Client: The target is a YbaB/EbfC DNA-binding family protein from Rhodococcus.

Its sequence is: MNSGHQMDLVVERATGMANHLEDALHNLTRARARVTHESGLVSVEVDENGGMSGLWITESIAHVDSRELAAMITATAARAAQMVADRRERILASLQAAFTD

The starting nanobody, numbered sequentially along its chain, is: QVQLVESGGGLVQPGGSLRLSCAASGFNINKYIINWVRQPPGKGLEWVSGIIVKVGLKVYADSVEGRFTIIRDNDKKMVYLQMTSLKTEDTAVYYCAKDWQINFHGPYPGPRHEGQGTQVTVSS

Predicted structure:
Amino acid sequence: MNSGHQMDLVVERATGMANHLEDALHNLTRARARVTHESGLVSVEVDENGGMSGLWITESIAHVDSRELAAMITATAARAAQMVADRRERILASLQAAFTD
Amino acid sequence: QVQLVESGGGLVQPGGSLRLSCAASGFNINKYIINWVRQPPGKGLEWVSGIIVKVGLKVYADSVEGRFTIIRDNDKKMVYLQMTSLKTEDTAVYYCAKDWQINFHGPYPGPRHEGQGTQVTVSS
């Protein structure tokens, strides 16, 4: 009679599901992206919610008109936010797949 | 010579207002980020606000957003920090700094190139 063995398998499966959920939550709260503009003049980091969490410039921005620089910053931030959104979508899809029949 | 000189600090009551000044000389402020940082008594440096001077992009720490405003005056080579709704936890020495980055994650890094700072004391 292996009733204790069958209970161990149920507990083991439940523990594995909990670990997957914990890993997904950890990865979602840590999702960040840092992107450097093609020109190399600016880099932007965004947090898990797509908010700006860091900004870097180079001395070469002196050669760039202010409208162009503003556009570079905006485009770079948008790229970083999209990368976080894409990573978040992949994490959620993986979590959904683990819990679906 | 490259200099940043802070002024405008003082003693105010909670809820009061102050305007700090950062006077720049010896360099083109449009090439840089200007950060305001502060050092509360017995604590390390804390980033408060920054501006990319060339474009006028302003960013603030969560603790001061909605209460503090960073202002540039390119004609006078000045950056200001307008502070309102001051709280006792705003008590600190305030510094302005020339920088290449704004990093919101932790203590303000890097060596000091700014002046003596200006003391702000918020006390009833």

Consultant: All the structures and binding outcomes here are computer predictions, not measurements.

Client: What does Leu57→Asn/Asn103→Thr do to the nanobody?

Consultant: Binder Leu57 only grazes target Leu55 and Ile73, and binder Asn103 just reaches target Ser53. The pair brings a large predicted loss, and no reliable bound arrangement emerges. A polar Asn may suit that hydrophobic patch poorly, but such faint contacts hardly explain so big an effect, and either mutation could be responsible.

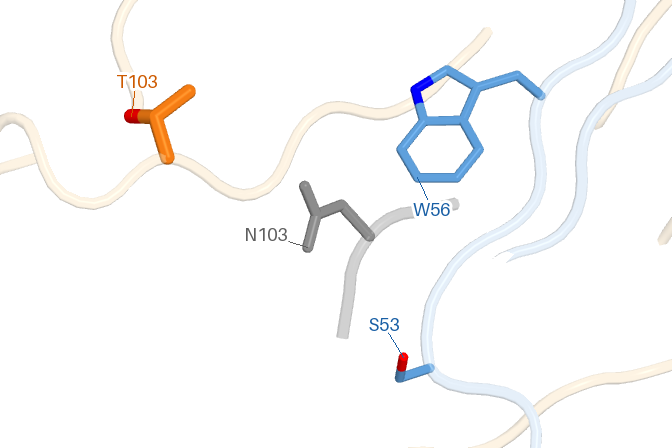
Asn103→Thr, overlaid on the earlier design's pose, is shown near target Ser53 and Trp56, with the old side chain gray, the new one orange and target residues blue. Dashes in these pictures mark polar contacts in a single prediction; the discussion ignores those that don't recur across predictions.

Client: What about Val55→Ile?

Consultant: Binder Val55 rests against a target helix at Ser66, Leu69 and Ala70. The mutation is predicted to be tolerated. Ile meets the same residues, so its extra carbon seems to add nothing, and the starting design stays.

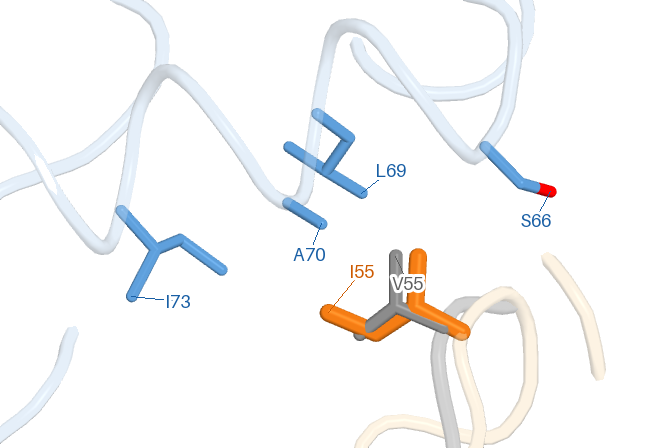
Val55→Ile is shown with target Ser66, Leu69, Ala70 and Ile73.

Client: And Leu57→Tyr?

Consultant: Binder Leu57 has only that light contact with target Leu55 and Ile73. Predicted binding is unchanged. Tyr lies against target Met52 and Leu55, and binder Lys54 gains a backbone hydrogen bond to target Ser66. There appears to be room for a ring but no net benefit, so Leu remains.

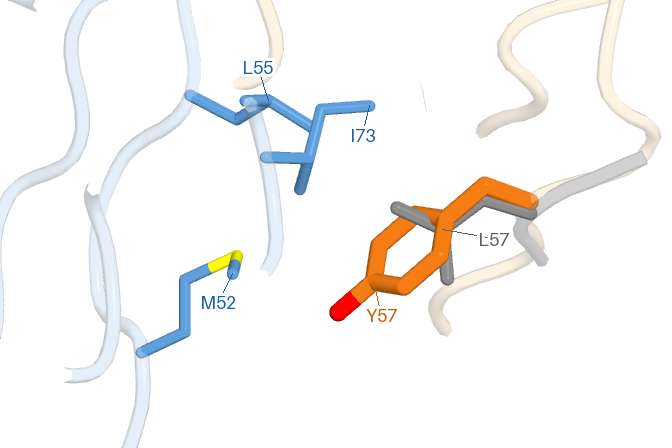
Leu57→Tyr is shown with target Met52, Leu55 and Ile73.

Client: How does Lys54→Arg/Gln101→Arg fare?

Consultant: Binder Lys54 hydrogen-bonds to the target backbone at Ile61, Ala62 and Val64, and lies along target Ser66 and Leu69. Binder Gln101 both touches and hydrogen-bonds to target Trp56. The pair is predicted to weaken binding, and the nanobody cannot be placed with confidence. Arg keeps the charge at 54, but its broad tip may fit poorly, or the cost may come from losing Gln101.

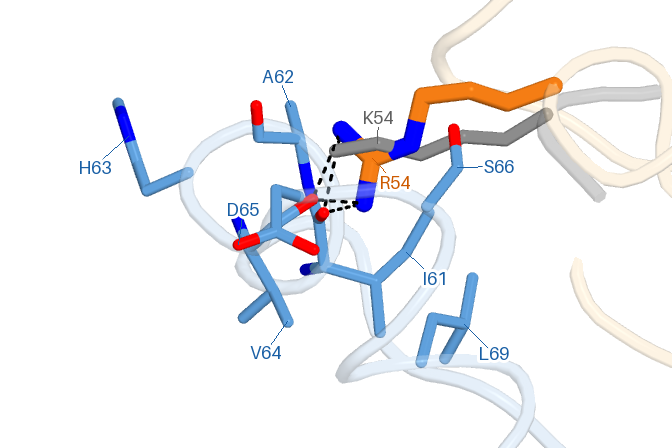
Lys54→Arg is shown with target Ile61 through Ser66, and Leu69.

Client: What happens with Val55→Ser/Asn103→Ser?

Consultant: Binder Val55 covers target Ser66, Leu69 and Ala70, while binder Asn103 brushes target Ser53. Predicted binding is reduced, with no dependable model of the complex. Since Ile is tolerated at 55, a small polar Ser plausibly gives up useful hydrophobic contact, though the mutation at 103 may contribute.

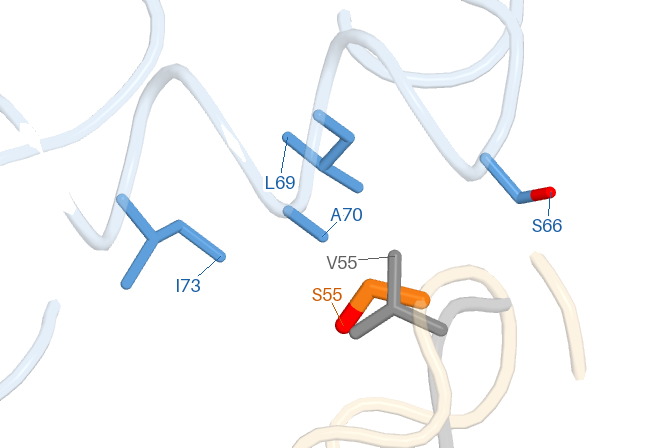
Val55→Ser is shown with target Ser66, Leu69, Ala70 and Ile73.

Client: And Lys54→His/Gln101→Trp?

Consultant: These again replace the binder residues that hydrogen-bond to the target's backbone around Ala62 and to its Trp56. The result is a predicted loss, and the new contacts are uncertain. His is shorter than Lys and mostly neutral, and Trp is much bulkier than Gln, so either could disrupt those bonds.

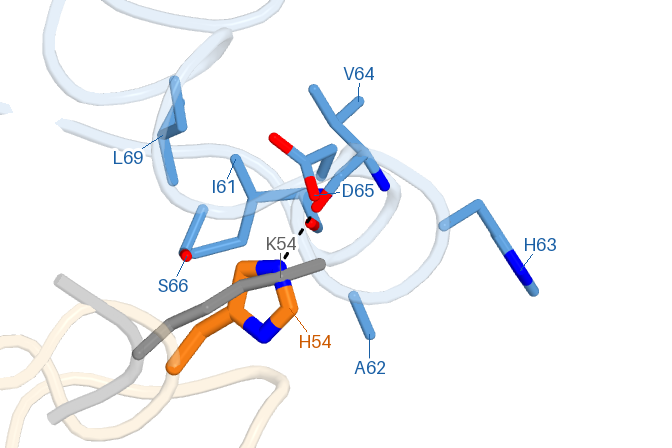
Lys54→His is shown with target Ile61 through Ser66, and Leu69.

Client: What does Lys54→Asn do alone?

Consultant: Binder Lys54 reaches past target Ser66 and Leu69 to the backbone of Ile61, Ala62 and Val64. This mutation is predicted to be very damaging, leaving no convincing binding mode. Backbone carbonyls at the end of a helix often welcome a positive amine, and Asn probably lacks both the reach and the charge to serve them.

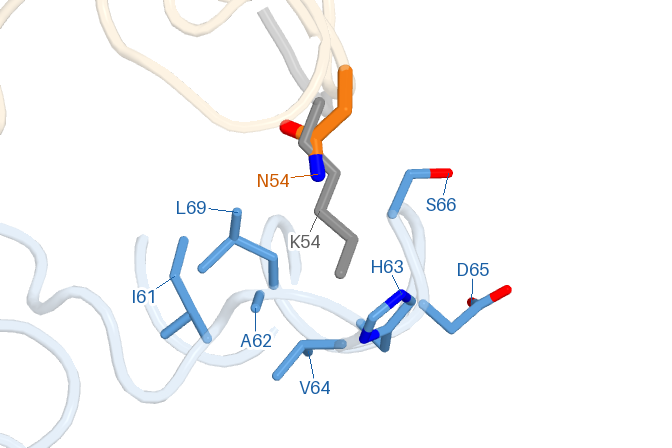
Lys54→Asn is shown with target Ile61 through Ser66, and Leu69.

Client: How about Trp100→Tyr/Phe104→Val?

Consultant: Binder Trp100 pairs backbone to backbone with target Ile57 and lies over Ile57, Thr58 and Glu59. Binder Phe104 pairs likewise with target Ser53 and touches Met52 and Ser53. Predicted binding is improved, making this the best design so far.

Both backbone bonds persist, and Tyr covers the same residues as Trp. Val gives up target Met52, which binder Val59 now meets. Smaller side chains may let the loop settle along the target strand, but neither mutation can be credited alone.

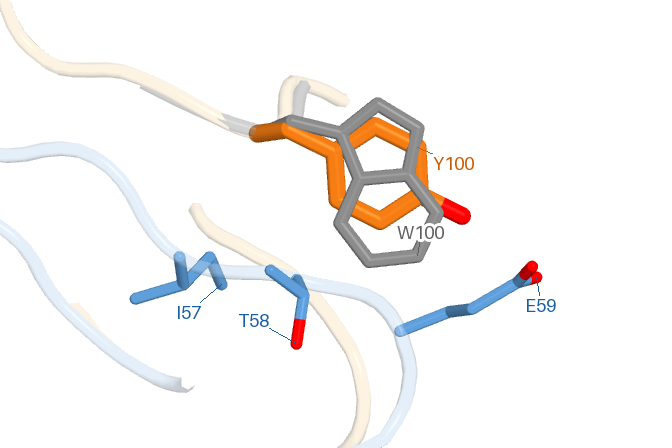
Trp100→Tyr is shown with target Ile57, Thr58 and Glu59.

Client: From there, what does Tyr100→Phe/Ile102→Tyr do?

Consultant: Binder Tyr100 spans target Ile57 to Glu59, and binder Ile102 sits against target Leu55, with a hydrogen bond between their backbones. Predicted binding is sharply reduced, and no trustworthy pose remains. A bulky ring at 102 may disturb the strand pairing, although losing the hydroxyl at 100 could also matter.

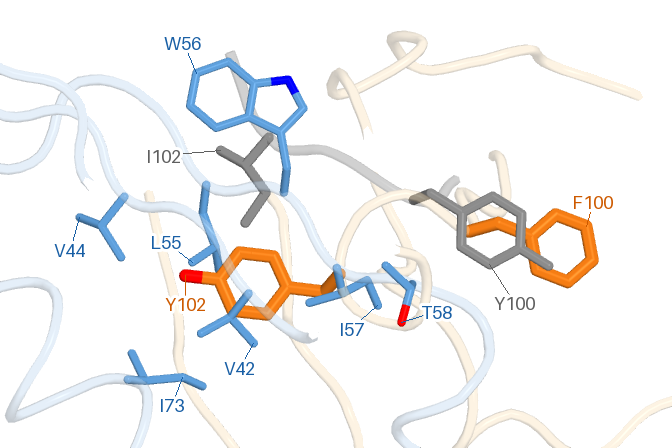
Tyr100→Phe/Ile102→Tyr is overlaid on the earlier design's pose, with target residues including Leu55, Trp56, Ile57 and Thr58.

Client: What about Lys31→Asp?

Consultant: Binder Lys31 touches target Ala62. Reversing its charge is predicted to be advantageous, and Asp is carried forward. It still touches Ala62, while binder Lys54 loses its bond to that residue and binder Ile102 loses its packing against target Leu55. These contacts don't explain the gain.

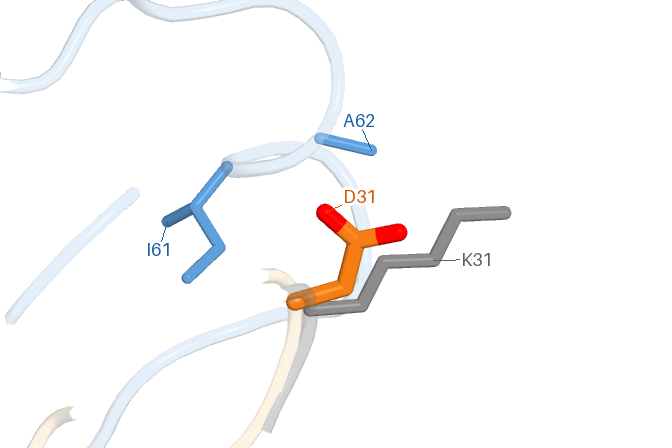
Lys31→Asp is shown with target Ile61 and Ala62.

Client: And Ile52→Leu?

Consultant: Binder Ile52 leans on target Leu55. The mutation is predicted to strengthen binding and joins the best design so far. Leu reaches both Leu55 and Ile57 of the target. Binder Ile33, Asn103 and His105 also gain contact with target Leu55, Trp56 and Arg32, respectively. Moving the side chain's branch outward probably gives a closer fit to this hydrophobic surface.

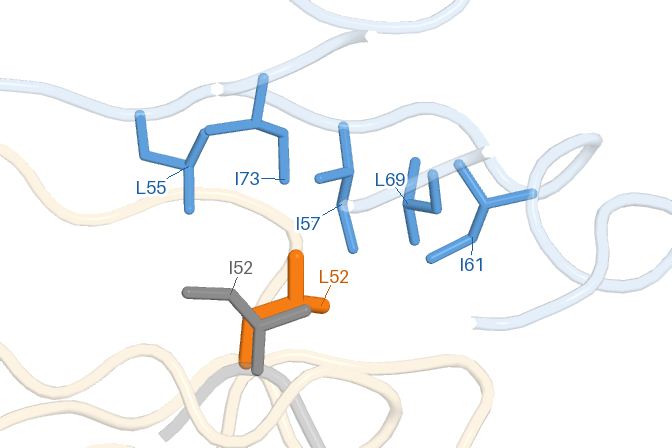
Ile52→Leu is shown with target Leu55, Ile57, Ile61, Leu69 and Ile73.

Client: How does Tyr100→Arg compare?

Consultant: Binder Tyr100 bonds to the backbone of target Ile57 and covers Ile57, Thr58 and Glu59. Predicted binding is about the same, so Tyr stays. Arg preserves those contacts and adds a salt bridge to Glu59, while binder Lys54 regains its bond to target Ala62. The cost of drawing charges out of water may cancel the bridge's value.

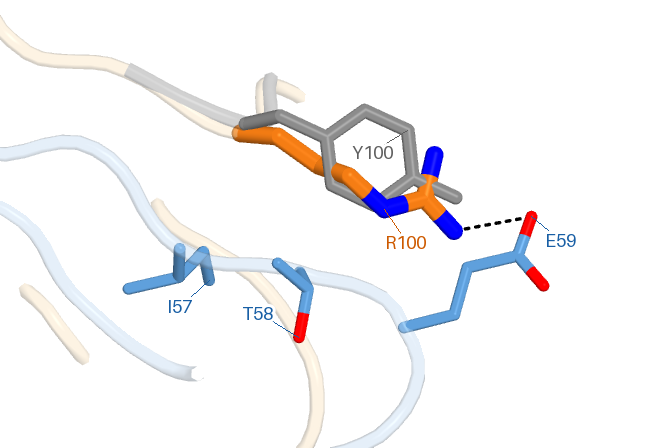
Tyr100→Arg is shown with target Ile57, Thr58 and Glu59.

Client: What does Asp31→Glu do?

Consultant: Binder Asp31 rests on target Ala62. The longer acid is predicted to be tolerated, and is not kept. Glu holds that contact, and binder Lys54 again bonds to Ala62. The exact length of the acid seems unimportant here.

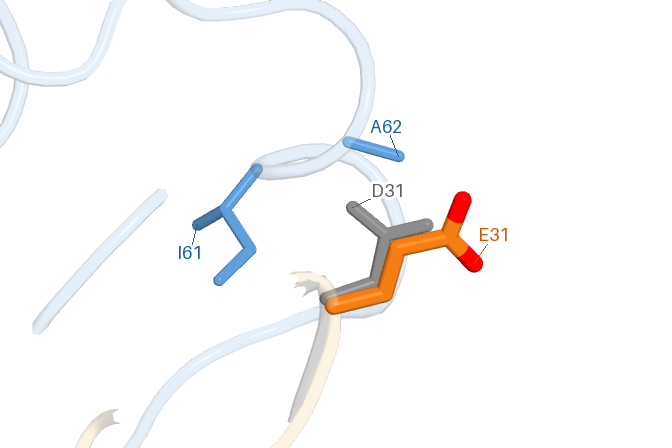
Asp31→Glu is shown with target Ile61 and Ala62.

Client: And Ile33→Leu/Lys54→Leu?

Consultant: Binder Ile33 contacts target Leu55 and Ile57. Binder Lys54 bonds to the backbone of target Ile61 and Val64 and runs along Ser66 and Leu69. This design shows a large predicted loss. Binder Leu54 keeps the packing but cannot make the hydrogen bonds, and binder Leu33 retains only target Ile57. As with Asn at 54, the missing amine is a likely cause, though the mutation at 33 may share the blame.

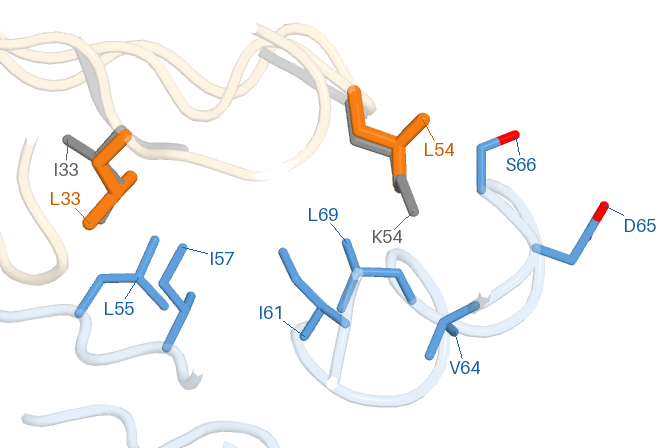
Ile33→Leu/Lys54→Leu is shown with target residues including Leu55, Ile57, Ile61, Val64, Ser66 and Leu69.

Client: What happens with Ile102→Gln?

Consultant: In the best design so far, binder Ile102 pairs its backbone with target Leu55. Gln is predicted to weaken binding greatly. It holds no lasting contact with the target, even through the backbone. Ile is hydrophobic and favors an extended strand, so it may keep the backbone positioned for pairing.

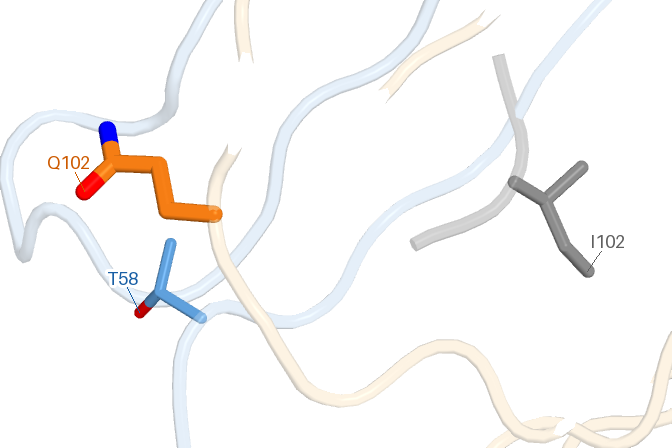
Ile102→Gln is shown near target Thr58, with the old binder overlaid on the new pose.

Client: How about His105→Glu?

Consultant: Binder His105 lies against target Arg32. There is no clear predicted gain or loss, and His remains. Glu forms a salt bridge with Arg32, and binder Lys54 recovers its bond to target Ala62. However, the new acid also sits near target Glu45, so repulsion may offset the attraction.

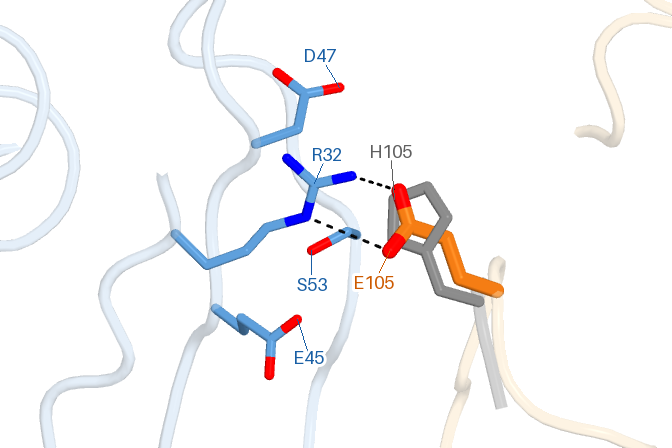
His105→Glu is shown with target Arg32, Glu45, Asp47 and Ser53.

Client: And Asn30→Gln?

Consultant: Binder Asn30 only skims target Ile61. Predicted binding is unchanged, so Asn stays. Gln makes no consistent target contact, which suggests this position is peripheral.

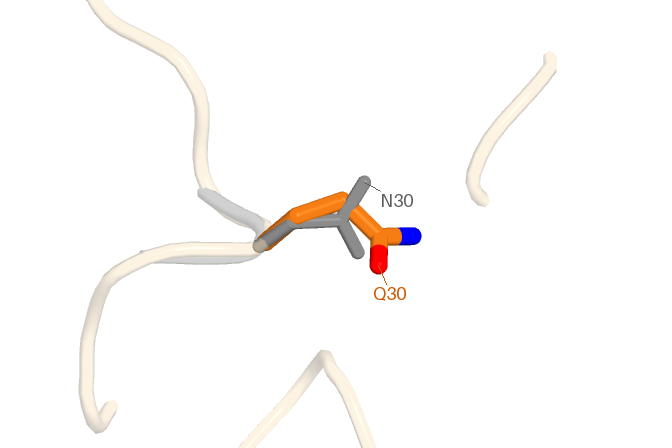
Asn30→Gln is shown with no target residue close enough to draw.

Client: Which design is best overall?

Consultant: The one carrying Lys31→Asp/Ile52→Leu/Trp100→Tyr/Phe104→Val. Its predicted binding is greatly improved over the start, and its interface is modelled with confidence.

Its sequence is: QVQLVESGGGLVQPGGSLRLSCAASGFNINDYIINWVRQPPGKGLEWVSGILVKVGLKVYADSVEGRFTIIRDNDKKMVYLQMTSLKTEDTAVYYCAKDYQINVHGPYPGPRHEGQGTQVTVSS

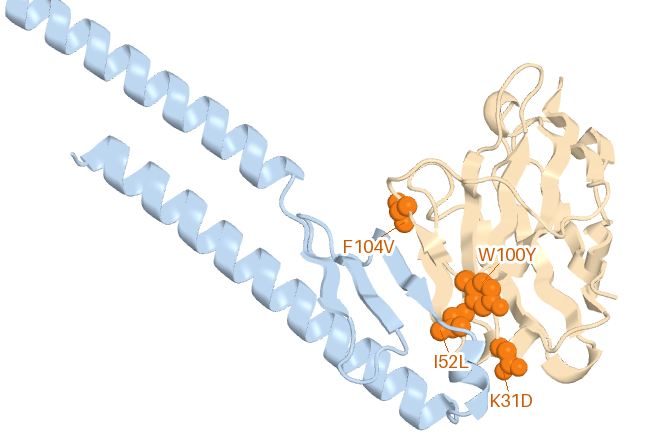
The whole final complex is shown with the target pale blue, the binder pale orange and the side chains that differ from the start as orange spheres.

Client: What does this target want from a binder?

Consultant: The predictions favor a binder loop that pairs with the target's strand, joining the backbones of binder 100, 102 and 104 to target Ile57, Leu55 and Ser53. They prefer Ile at 102, and Tyr100 with Val104 over the bulkier Trp and Phe, while Arg also serves at 100. Binder Gln101 supplies a hydrogen bond to target Trp56, though no design isolates its worth.

They also favor Lys at binder 54, reaching the target backbone at Ile61 and Val64, with aliphatic side chains nearby: binder Leu52 and Ile33 on target Leu55 and Ile57, and Val or Ile at binder 55 on the target helix. At binder 31, they prefer an acid to Lys.

The predictions argue most directly against Asn at 54 and Gln at 102. Other replacements at those positions, and small polar residues at binder 55 or 57, look risky too, but appear only in paired mutations. Extra salt bridges from binder 100 or 105 bring no predicted gain.